Client: Which surface of the target does this nanobody cover?

Consultant: A largely helical face of a death-on-curing family toxin, from a type II toxin-antitoxin system in Verrucomicrobiota. The patch mixes acidic and hydrophobic side chains and takes in neighbouring loops. Structures and binding outcomes alike are computed, reflecting a model's judgement of the interface rather than any measurement.

Client: Here is the target, possibly just one domain of the protein: MKPTPDDCVHLTIEIVLEIHSEALKNFGGSPAIRDEGLLASAVFAPQSTFGGKSPFTDIIEVAAAYLFYLCGNHPFVDGNKRTAMAAAIVFLRLNGIETKPDSANWEKLVLDVAAGRIDRATTTARLRKLVRIG

And here is the starting nanobody, numbered sequentially rather than by an antibody scheme: QVQLVQSGGGLVQAGGSLRLSCAASVRLFILYVMGWYRQAPGKQRELVADIYANGRTNYADSGKGRFTISRDNAKNTVYLQMNRLKPEDTAVYYCHAENLITPGSKAWGQGTQVTVSS

Predicted complex (target, then binder):
Amino acid sequence: MKPTPDDCVHLTIEIVLEIHSEALKNFGGSPAIRDEGLLASAVFAPQSTFGGKSPFTDIIEVAAAYLFYLCGNHPFVDGNKRTAMAAAIVFLRLNGIETKPDSANWEKLVLDVAAGRIDRATTTARLRKLVRIG
Amino acid sequence: QVQLVQSGGGLVQAGGSLRLSCAASVRLFILYVMGWYRQAPGKQRELVADIYANGRTNYADSGKGRFTISRDNAKNTVYLQMNRLKPEDTAVYYCHAENLITPGSKAWGQGTQVTVSS
């Protein structure tokens, strides 16, 4: 059945580092972590709870949080945008939700997040249009 | 790189049951969609079932209601429980793994023969 923010498989730092490594294989750049604290913050914020419950409404909002915080925190020297995009996609797929292959809209979304042009709520709304219903 | 080692299979009477197992030699097993495919003589390899890290499953119609896919993430192992077997289930069964991070990265087990006699 459909997972919830309180009952889903979350990313770990190890998984995000693997995603980062793959993002660099085809496009190059430094493998260095710019800020380990900001990396940890970006990975754990989507998993946070208040009173033992997630503040997020659904799993797509959680995925948008991974995208938003990895982009905004900029934890790597290179590959932050690609890693943030892939982290959201991998999180959704780990939880059985497939994404659309609309590379143009994915790129536009990631650029807008990285530039600080949209907030997390807007990021969520646009991400909902990039998941496959089904 | 990824090695999938299958066990189980063999000859069984119609109406019987078999359990197939597949152990994966991977570092981050939860990143893999695990699946079972089968290929009968003269036919194309077809999906039987697949399973995500969170336990979500998809089943092909041919085995729905009779076959159960499961996984043990601690043991890096996926299983296919096949009940009420029919002669038309006779095929070579293949374990399959697809890495979620690297599209097109996939691996196959060695295959195991399942033969269902009438």
């Amino acid at each position: 059945m459909k997972p919830t923010p309180d009952d889903c498989v979350h990313l770990t730092i190890e998984i995000v580092l693997e995603i980062h490594s793959e993002a660099l294989k085809n496009f190059g750049g430094s493998p260095a972590i710019r800020d380990e604290g900001l990396l940890a913050s970006a990975v754990f914020a989507p998993q946070s709870t208040f009173g033992g419950k997630s503040p997020f409404t659904d799993i797509i909002e959680v995925a948008a949080a991974y995208l938003f915080y990895l982009c905004g925190n900029h934890p790597f020297v290179d590959g932050n945008k690609r890693t943030a995009m892939a982290a959201a996609i991998v999180f959704l797929r780990l939880n059985g939700i497939e994404t659309k292959p609309d590379s143009a809209n994915w790129e536009k979304l990631v650029l807008d997040v990285a530039a600080g042009r949209i907030d997390r709520a807007t990021t969520t709304a646009r991400l909902r249009k990039l998941v496959r219903i089904g | 790189q990824v090695q999938l080692v299958q066990s189980g299979g063999g000859l069984v009477q119609a109406g019987g049951s078999l359990r197939l197992s597949c152990a994966a030699s991977v570092r981050l097993f939860i990143l893999y969609v695990m699946g079972w495919y089968r290929q009968a003589p003269g036919k194309q390899r077809e999906l039987v079932a697949d399973i995500y890290a969170n336990g979500r499953t998809n089943y092909a119609d041919s085995g729905k209601g009779r076959f159960t896919i499961s996984r043990d993430n601690a043991k890096n192992t996926v299983y296919l429980q096949m009940n009420r077997l029919k002669p038309e289930d006779t095929a070579v069964y293949y374990c399959h793994a697809e890495n979620l991070i690297t599209p097109g990265s996939k691996a196959w087990g060695q295959g195991t023969q399942v033969t269902v006699s009438s």

Taking that as the incumbent, would methionine in place of its Arg56 be preferred for engaging the target?

Consultant: No, neither is predicted to bind better. Arg56, in CDR2, rests against the target's Gly96 and hydrogen-bonds to its backbone. Methionine keeps only the packing, and binder Leu31 and Tyr52 lose some packing elsewhere. The hydrogen bond seems dispensable, and the incumbent stays.

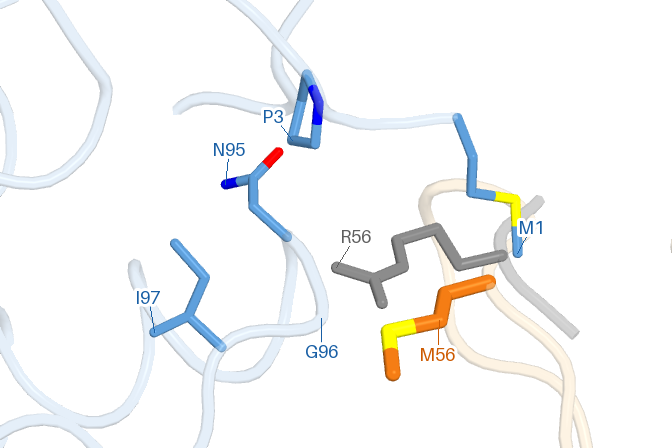
Methionine (orange) in place of Arg56 (gray), with target residues including Met1, Pro3 and Gly96 in blue. Dashes in these pictures mark polar contacts in a single prediction; a bond that most other predictions lack is treated as absent in the text.

Client: Is asparagine in place of Arg56 an upgrade?

Consultant: No, it's a predicted sideways move. The shorter side chain only brushes the target's Met1, Pro3, Asn95 and Gly96, which suggests that arginine's hold on Gly96 contributes little.

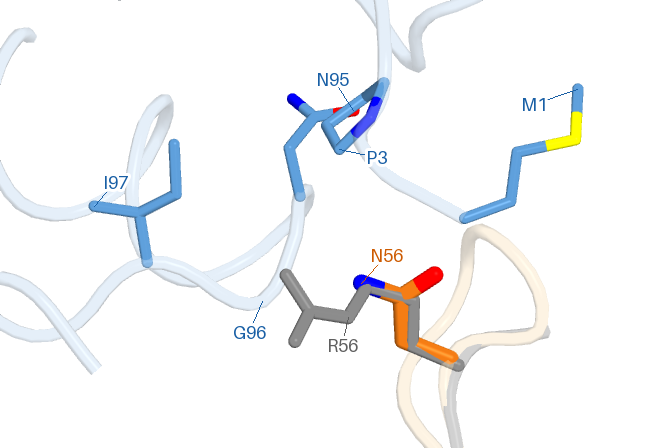
Asparagine in place of Arg56, near target Met1, Pro3, Asn95 and Gly96.

Client: Tell me what valine in place of Ile30 does to affinity.

Consultant: It leaves predicted affinity about unchanged. Ile30, in CDR1, lies against the target's hydrophobic Val9 and Ile15. Valine, one carbon smaller, just grazes target Ile15 and Leu94, with no evident penalty.

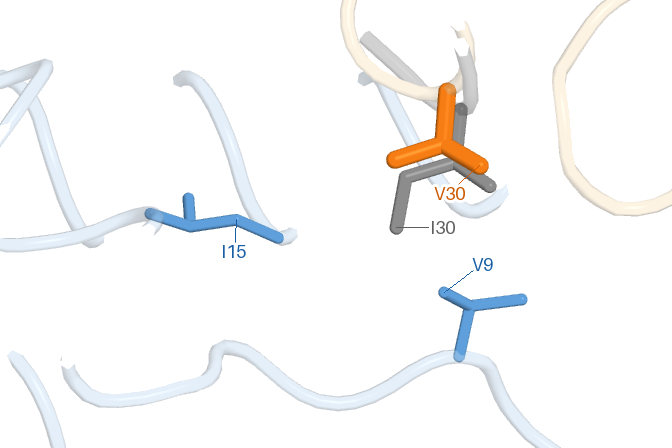
Valine in place of Ile30, with target Val9 and Ile15.

Client: With proline in place of Ile30, is the design a stronger binder or a weaker one?

Consultant: Neither; it is expected to bind about equally. Proline gives up isoleucine's packing and only skims target Leu94. Binder Tyr52 also loses its hydrogen bond to target Glu98, and binder Asn54 its packing against target Asn95. Those contacts appear expendable, and the starting design remains the incumbent.

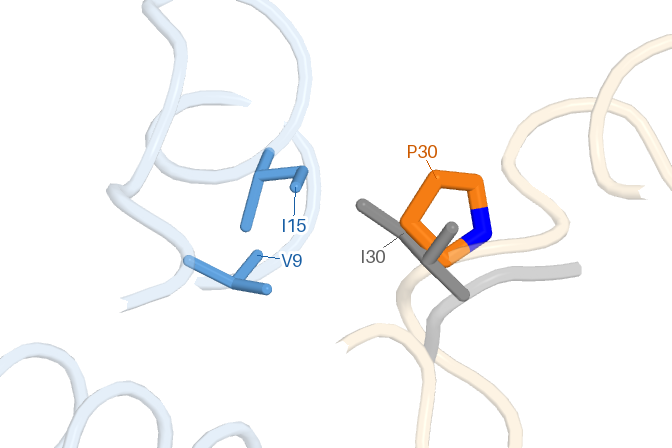
Proline in place of Ile30, with target Val9 and Ile15.

Client: Predict how tyrosine in place of Leu100 affects complex formation.

Consultant: Complex formation is predicted to be disfavoured. Leu100, in CDR3, nestles against the target's Arg93 and Leu94, and its backbone hydrogen-bonds to Arg93. With tyrosine, the model finds no reliable binding arrangement. A longer, rigid ring with a polar tip may fit poorly there, and leucine stays.

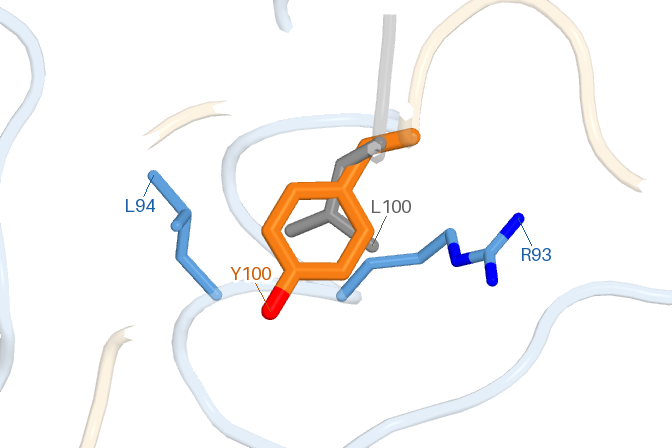
Tyrosine in place of Leu100, with target Arg93 and Leu94.

Client: Would a design with glutamate in place of Leu31 and leucine in place of Thr102 be preferred?

Consultant: No, the incumbent is predicted to bind far better. Leu31 in CDR1 touches target Ile15, and Thr102 in CDR3 touches target Glu22, but the new design has no convincing placement. Glutamate would bring charge to a hydrophobic spot near acidic residues, while leucine would put nonpolar bulk beside a carboxylate. Either could be responsible.

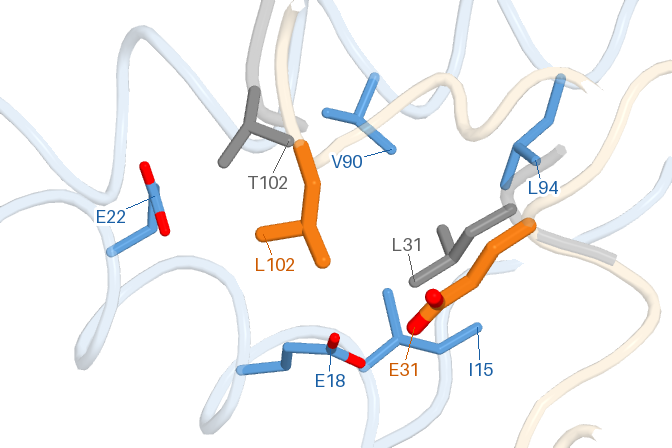
Glutamate in place of Leu31 and leucine in place of Thr102, with target Ile15, Glu18 and Glu22.

Client: Are aspartate in place of Arg27 and methionine in place of Leu31 together an upgrade?

Consultant: No, they're a large predicted downgrade, leaving the complex uncertain. Arg27, in CDR1, forms salt bridges with target Glu14 and Glu18, so aspartate would turn attraction into repulsion. That is a plausible cause, though methionine could also disturb the fit against target Ile15.

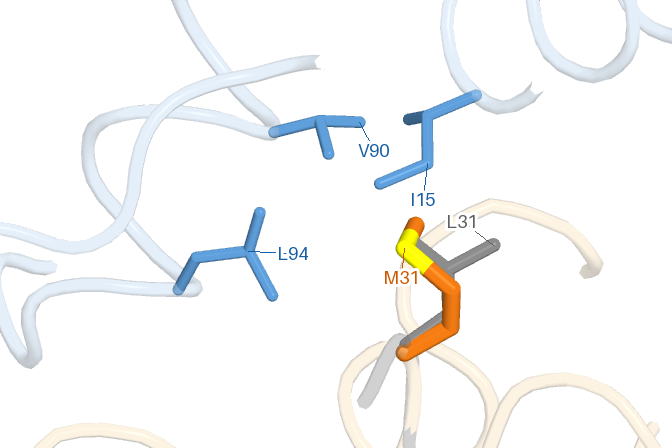
Methionine in place of Leu31, with target Ile15, Val90 and Leu94.

Client: What do lysine in place of Ile30 and valine in place of Tyr52 do to affinity?

Consultant: They raise predicted affinity. Lys30 keeps the contact with target Ile15 but not Val9. In CDR2, Tyr52 leans on target Arg93 and Gly96 and hydrogen-bonds to Glu98, whereas valine makes only glancing contact. Meanwhile, binder Asn54 gains a backbone-to-backbone hydrogen bond with target Leu94. Removing the ring may let CDR2 settle closer, but the credit belongs to the pair, and both carry forward in the new incumbent.

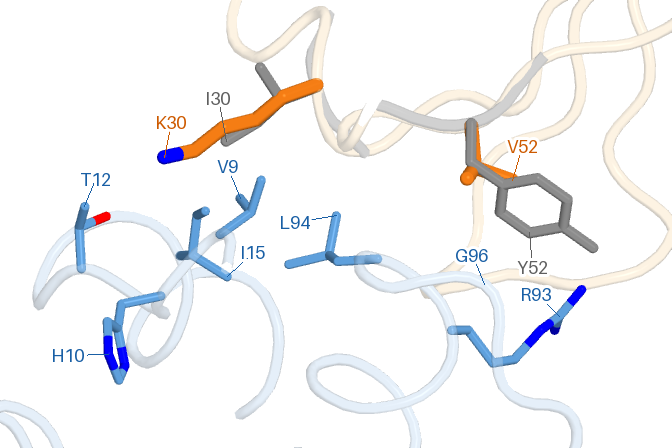
Lysine in place of Ile30 and valine in place of Tyr52, with target Val9, Ile15, Arg93, Leu94 and Gly96.

Client: Do proline in place of Ala53 and lysine in place of Arg56 make a stronger binder or a weaker one?

Consultant: Neither; the prediction is about level. Ala53, in CDR2, hardly reaches target Val9 and Leu94, while proline sits against Leu94. Lysine trades arginine's packing on target Gly96 for a hydrogen bond to its backbone. Binder Leu100 and Ile101 also gain contacts, with target Arg93 and Val90 respectively, yet no advantage results and neither replacement is kept.

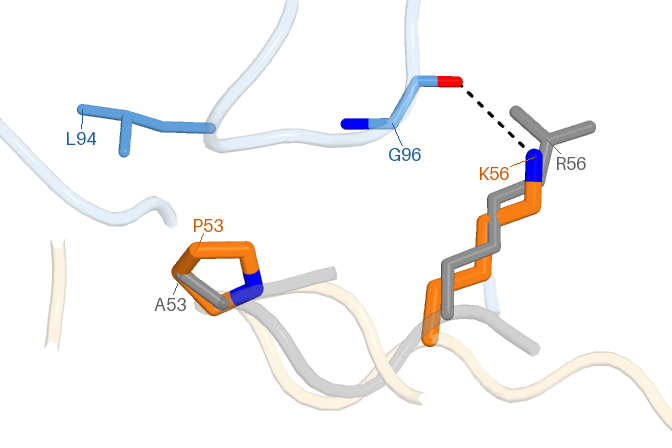
Proline in place of Ala53 and lysine in place of Arg56, with target Leu94 and Gly96.

Client: How does complex formation fare with proline in place of both Arg27 and Leu100?

Consultant: It is predicted to be strongly disfavoured, with no dependable binding mode. Proline cannot make Arg27's salt bridges to target Glu14 and Glu18, or readily mimic Leu100 against target Arg93 and Leu94. It also constrains the backbone, so either loop could be distorted.

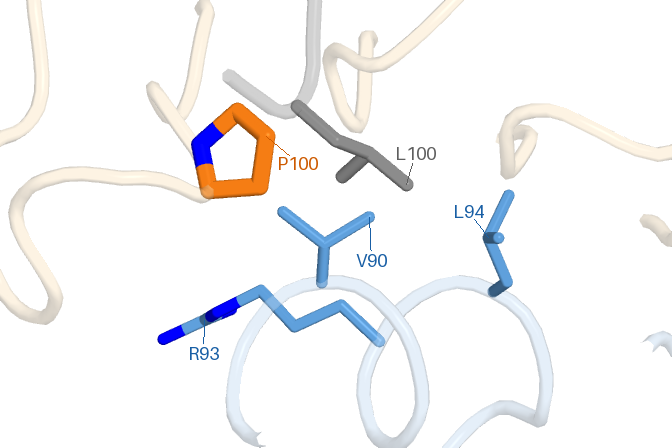
Proline in place of Leu100, with target Val90, Arg93 and Leu94.

Client: Would glycine in place of Leu28 be preferred over the incumbent?

Consultant: No, the incumbent is expected to bind much better. Leu28, in CDR1, rests on target Glu14; glycine barely reaches Glu18, and the nanobody shifts. Binder Lys30 and Leu31 leave target Ile15 for Glu18, and although Lys30 gains a salt bridge to Glu14, binder Arg27 loses its bridge to Glu18. Leucine probably helps hold the loop in register.

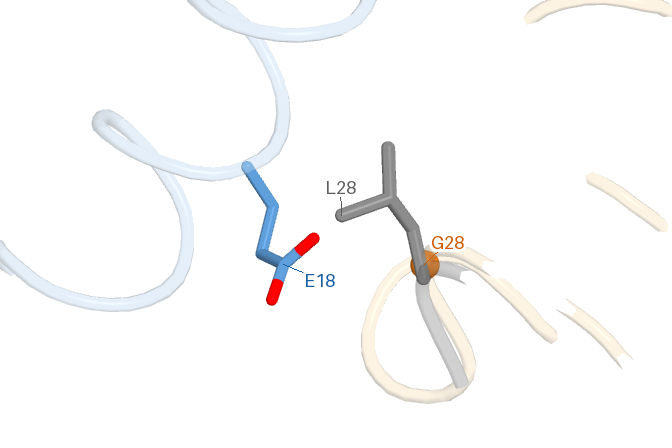
Glycine in place of Leu28 near target Glu18, with the old binder laid onto the new pose.

Client: Is phenylalanine in place of Ile101 an upgrade?

Consultant: No, it's a steep downgrade in predicted binding. Ile101, in CDR3, fits against Glu18, Ile19 and Glu22 on a target helix. Phenylalanine yields no trustworthy complex. Since both side chains are hydrophobic, the likely problem is the ring's size and shape.

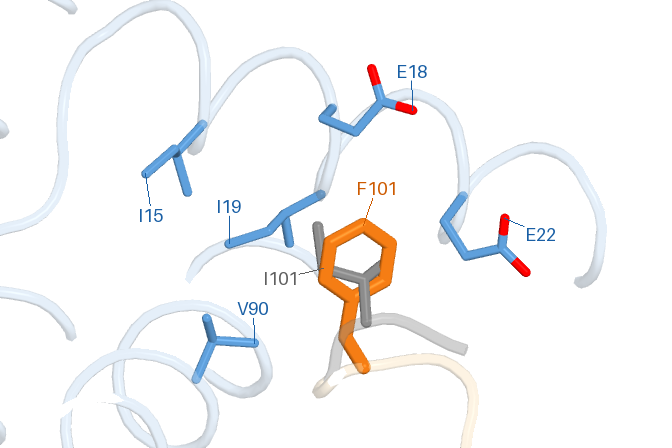
Phenylalanine in place of Ile101, laid onto the earlier pose, with target Glu18, Ile19 and Glu22.

Client: Tell me what serine in place of Asn54 does to affinity.

Consultant: It raises affinity in the prediction. This CDR2 position keeps its backbone bond to target Leu94 and its packing against Asn95, but the side-chain hydrogen bond moves from the backbone of Asn95 to that of Leu94. Binder Val52 now meets target Leu94 and binder Arg56 meets target Lys2, though binder Lys30 leaves target Ile15. The short hydroxyl seems to seat the loop more snugly, and this design becomes the incumbent.

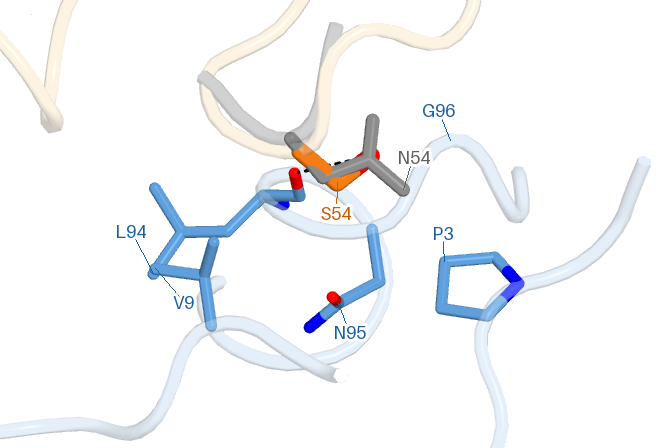
Serine in place of Asn54, with target Val9, Leu94 and Asn95.

Client: With leucine in place of Ala53 and histidine in place of Thr102, is binding stronger or weaker?

Consultant: Much weaker, by prediction. In the incumbent, Ala53 touches target Val9 and Thr102 touches target Glu22. Both replacements add bulk, and no credible arrangement emerges, so this design alone cannot show which matters.

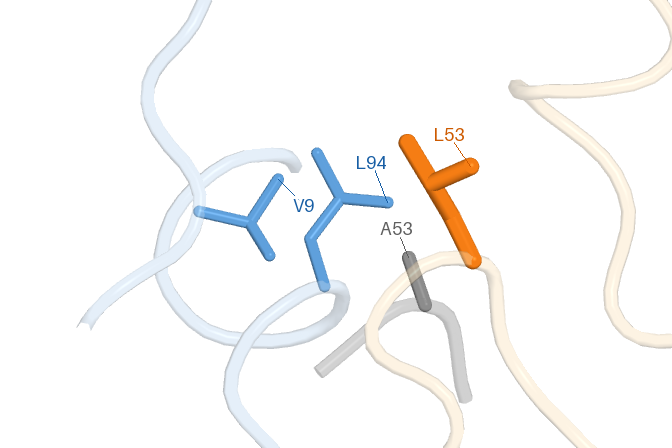
Leucine in place of Ala53, with target Val9 and Leu94.

Client: Then predict complex formation with only leucine in place of Ala53.

Consultant: It is predicted to be strongly disfavoured. Leucine contacts target Leu94 instead of Val9. Binder Val52 loses its packing on Leu94, and binder Ser54 loses its backbone bond to Leu94 and its contact with target Asn95. A regained hydrogen bond from binder Leu100 to target Arg93 does not compensate. Leucine probably props CDR2 away from the surface, whereas the compact proline was tolerated in an earlier pairing. Alanine stays.

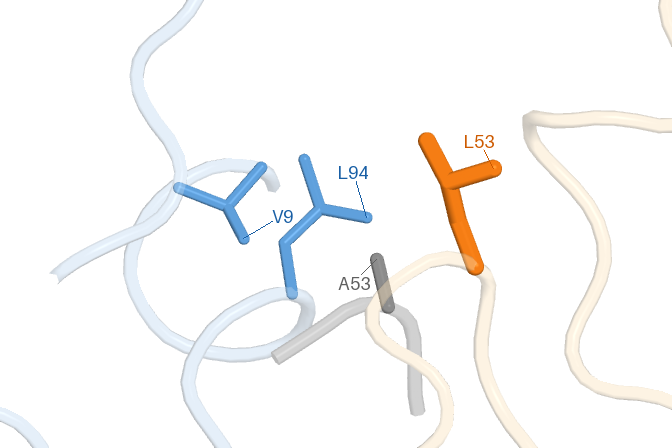
Leucine in place of Ala53 on its own, with target Val9 and Leu94.

Client: Would tyrosine in place of Arg56 be preferred for engaging the target?

Consultant: Yes, it is predicted to bind better. Arginine here lies against target Lys2, Pro3 and Gly96. Tyrosine covers Met1, Lys2 and Gly96 and hydrogen-bonds to Lys2, although binder Thr102 slips off target Glu22. A broad ring with a hydroxyl may suit the target's N-terminus in a way that methionine, asparagine and lysine did not in earlier designs. Tyr56 joins the incumbent.

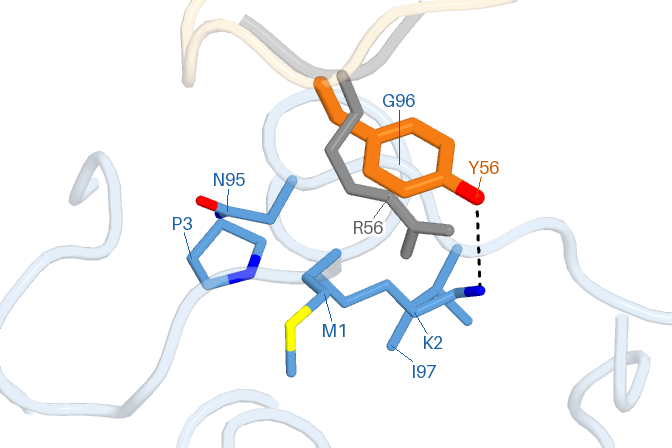
Tyrosine in place of Arg56, with target Met1, Lys2, Pro3 and Gly96.

Client: Is alanine in place of Val33 an upgrade?

Consultant: Yes, it's a predicted upgrade, and it carries forward. Neither side chain at this CDR1 position touches the target consistently, so direct contacts don't explain it. In CDR3, however, Leu100 recovers its backbone bond to target Arg93, Thr102 returns to target Glu22, and Pro103 settles against Arg93. The smaller residue may give that loop room to adjust.

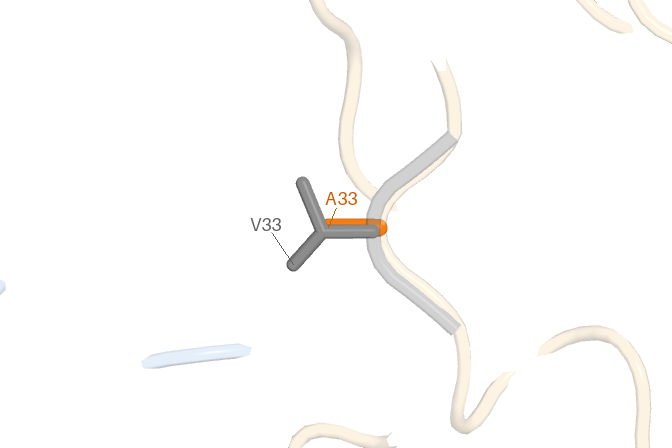
Alanine in place of Val33, with no target residue close enough to be drawn.

Client: What do serine in place of Tyr56 and glutamate in place of Leu100 do to affinity?

Consultant: They lower predicted affinity sharply, and the model no longer places the nanobody with confidence. Serine lacks the ring that covers target Met1, Lys2 and Gly96. Glutamate might seem a partner for target Arg93, but it would also put charge against hydrophobic Leu94. Their effects cannot be separated, and neither is kept.

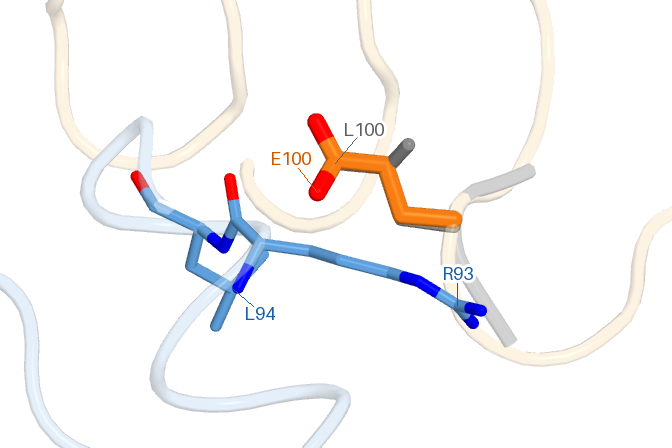
Glutamate in place of Leu100, laid onto the earlier pose, with target Arg93 and Leu94.

Client: Which design is best overall?

Consultant: The one carrying Lys30, Ala33, Val52, Ser54 and Tyr56. It is predicted to bind far better than the start, with a confidently modelled interface. Its sequence is: QVQLVQSGGGLVQAGGSLRLSCAASVRLFKLYAMGWYRQAPGKQRELVADIVASGYTNYADSGKGRFTISRDNAKNTVYLQMNRLKPEDTAVYYCHAENLITPGSKAWGQGTQVTVSS

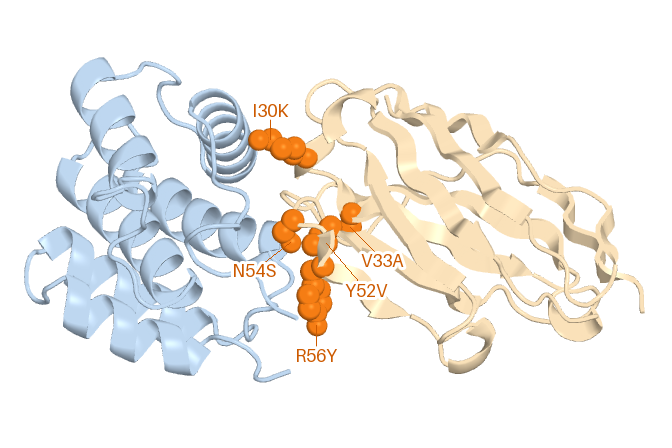
The final complex, with the target in pale blue, the binder in pale orange and side chains that differ from the start as orange spheres.

Client: So what does this target want from a binder?

Consultant: In CDR1, the predictions favour a positive Arg27 facing target Glu14 and Glu18, with Leu28 bracing it and a hydrophobic Leu31 against target Ile15. The case for Arg27 and Leu31 rests on contacts and paired replacements. Position 30 is permissive.

In CDR2, they favour compact residues around target Val9 and Leu94: Val52, which arrived together with Lys30, then Ala53, and Ser54 bonding to the backbone of Leu94. Tyr56 extends the interface to the target's N-terminus.

In CDR3, they favour aliphatic side chains, with Leu100 against target Arg93 and Leu94, and Ile101 against target Glu18, Ile19, Glu22 and Val90. Thr102 lies beside Glu22, and a small Ala33 appears to help this loop indirectly.

The predictions argue against glycine at binder position 28, leucine-sized bulk at 53, and aromatic rings at 100 or 101. Less certainly, since the evidence comes from pairs, they discourage acidic residues at 27, 31 or 100, and proline at 27 or 100.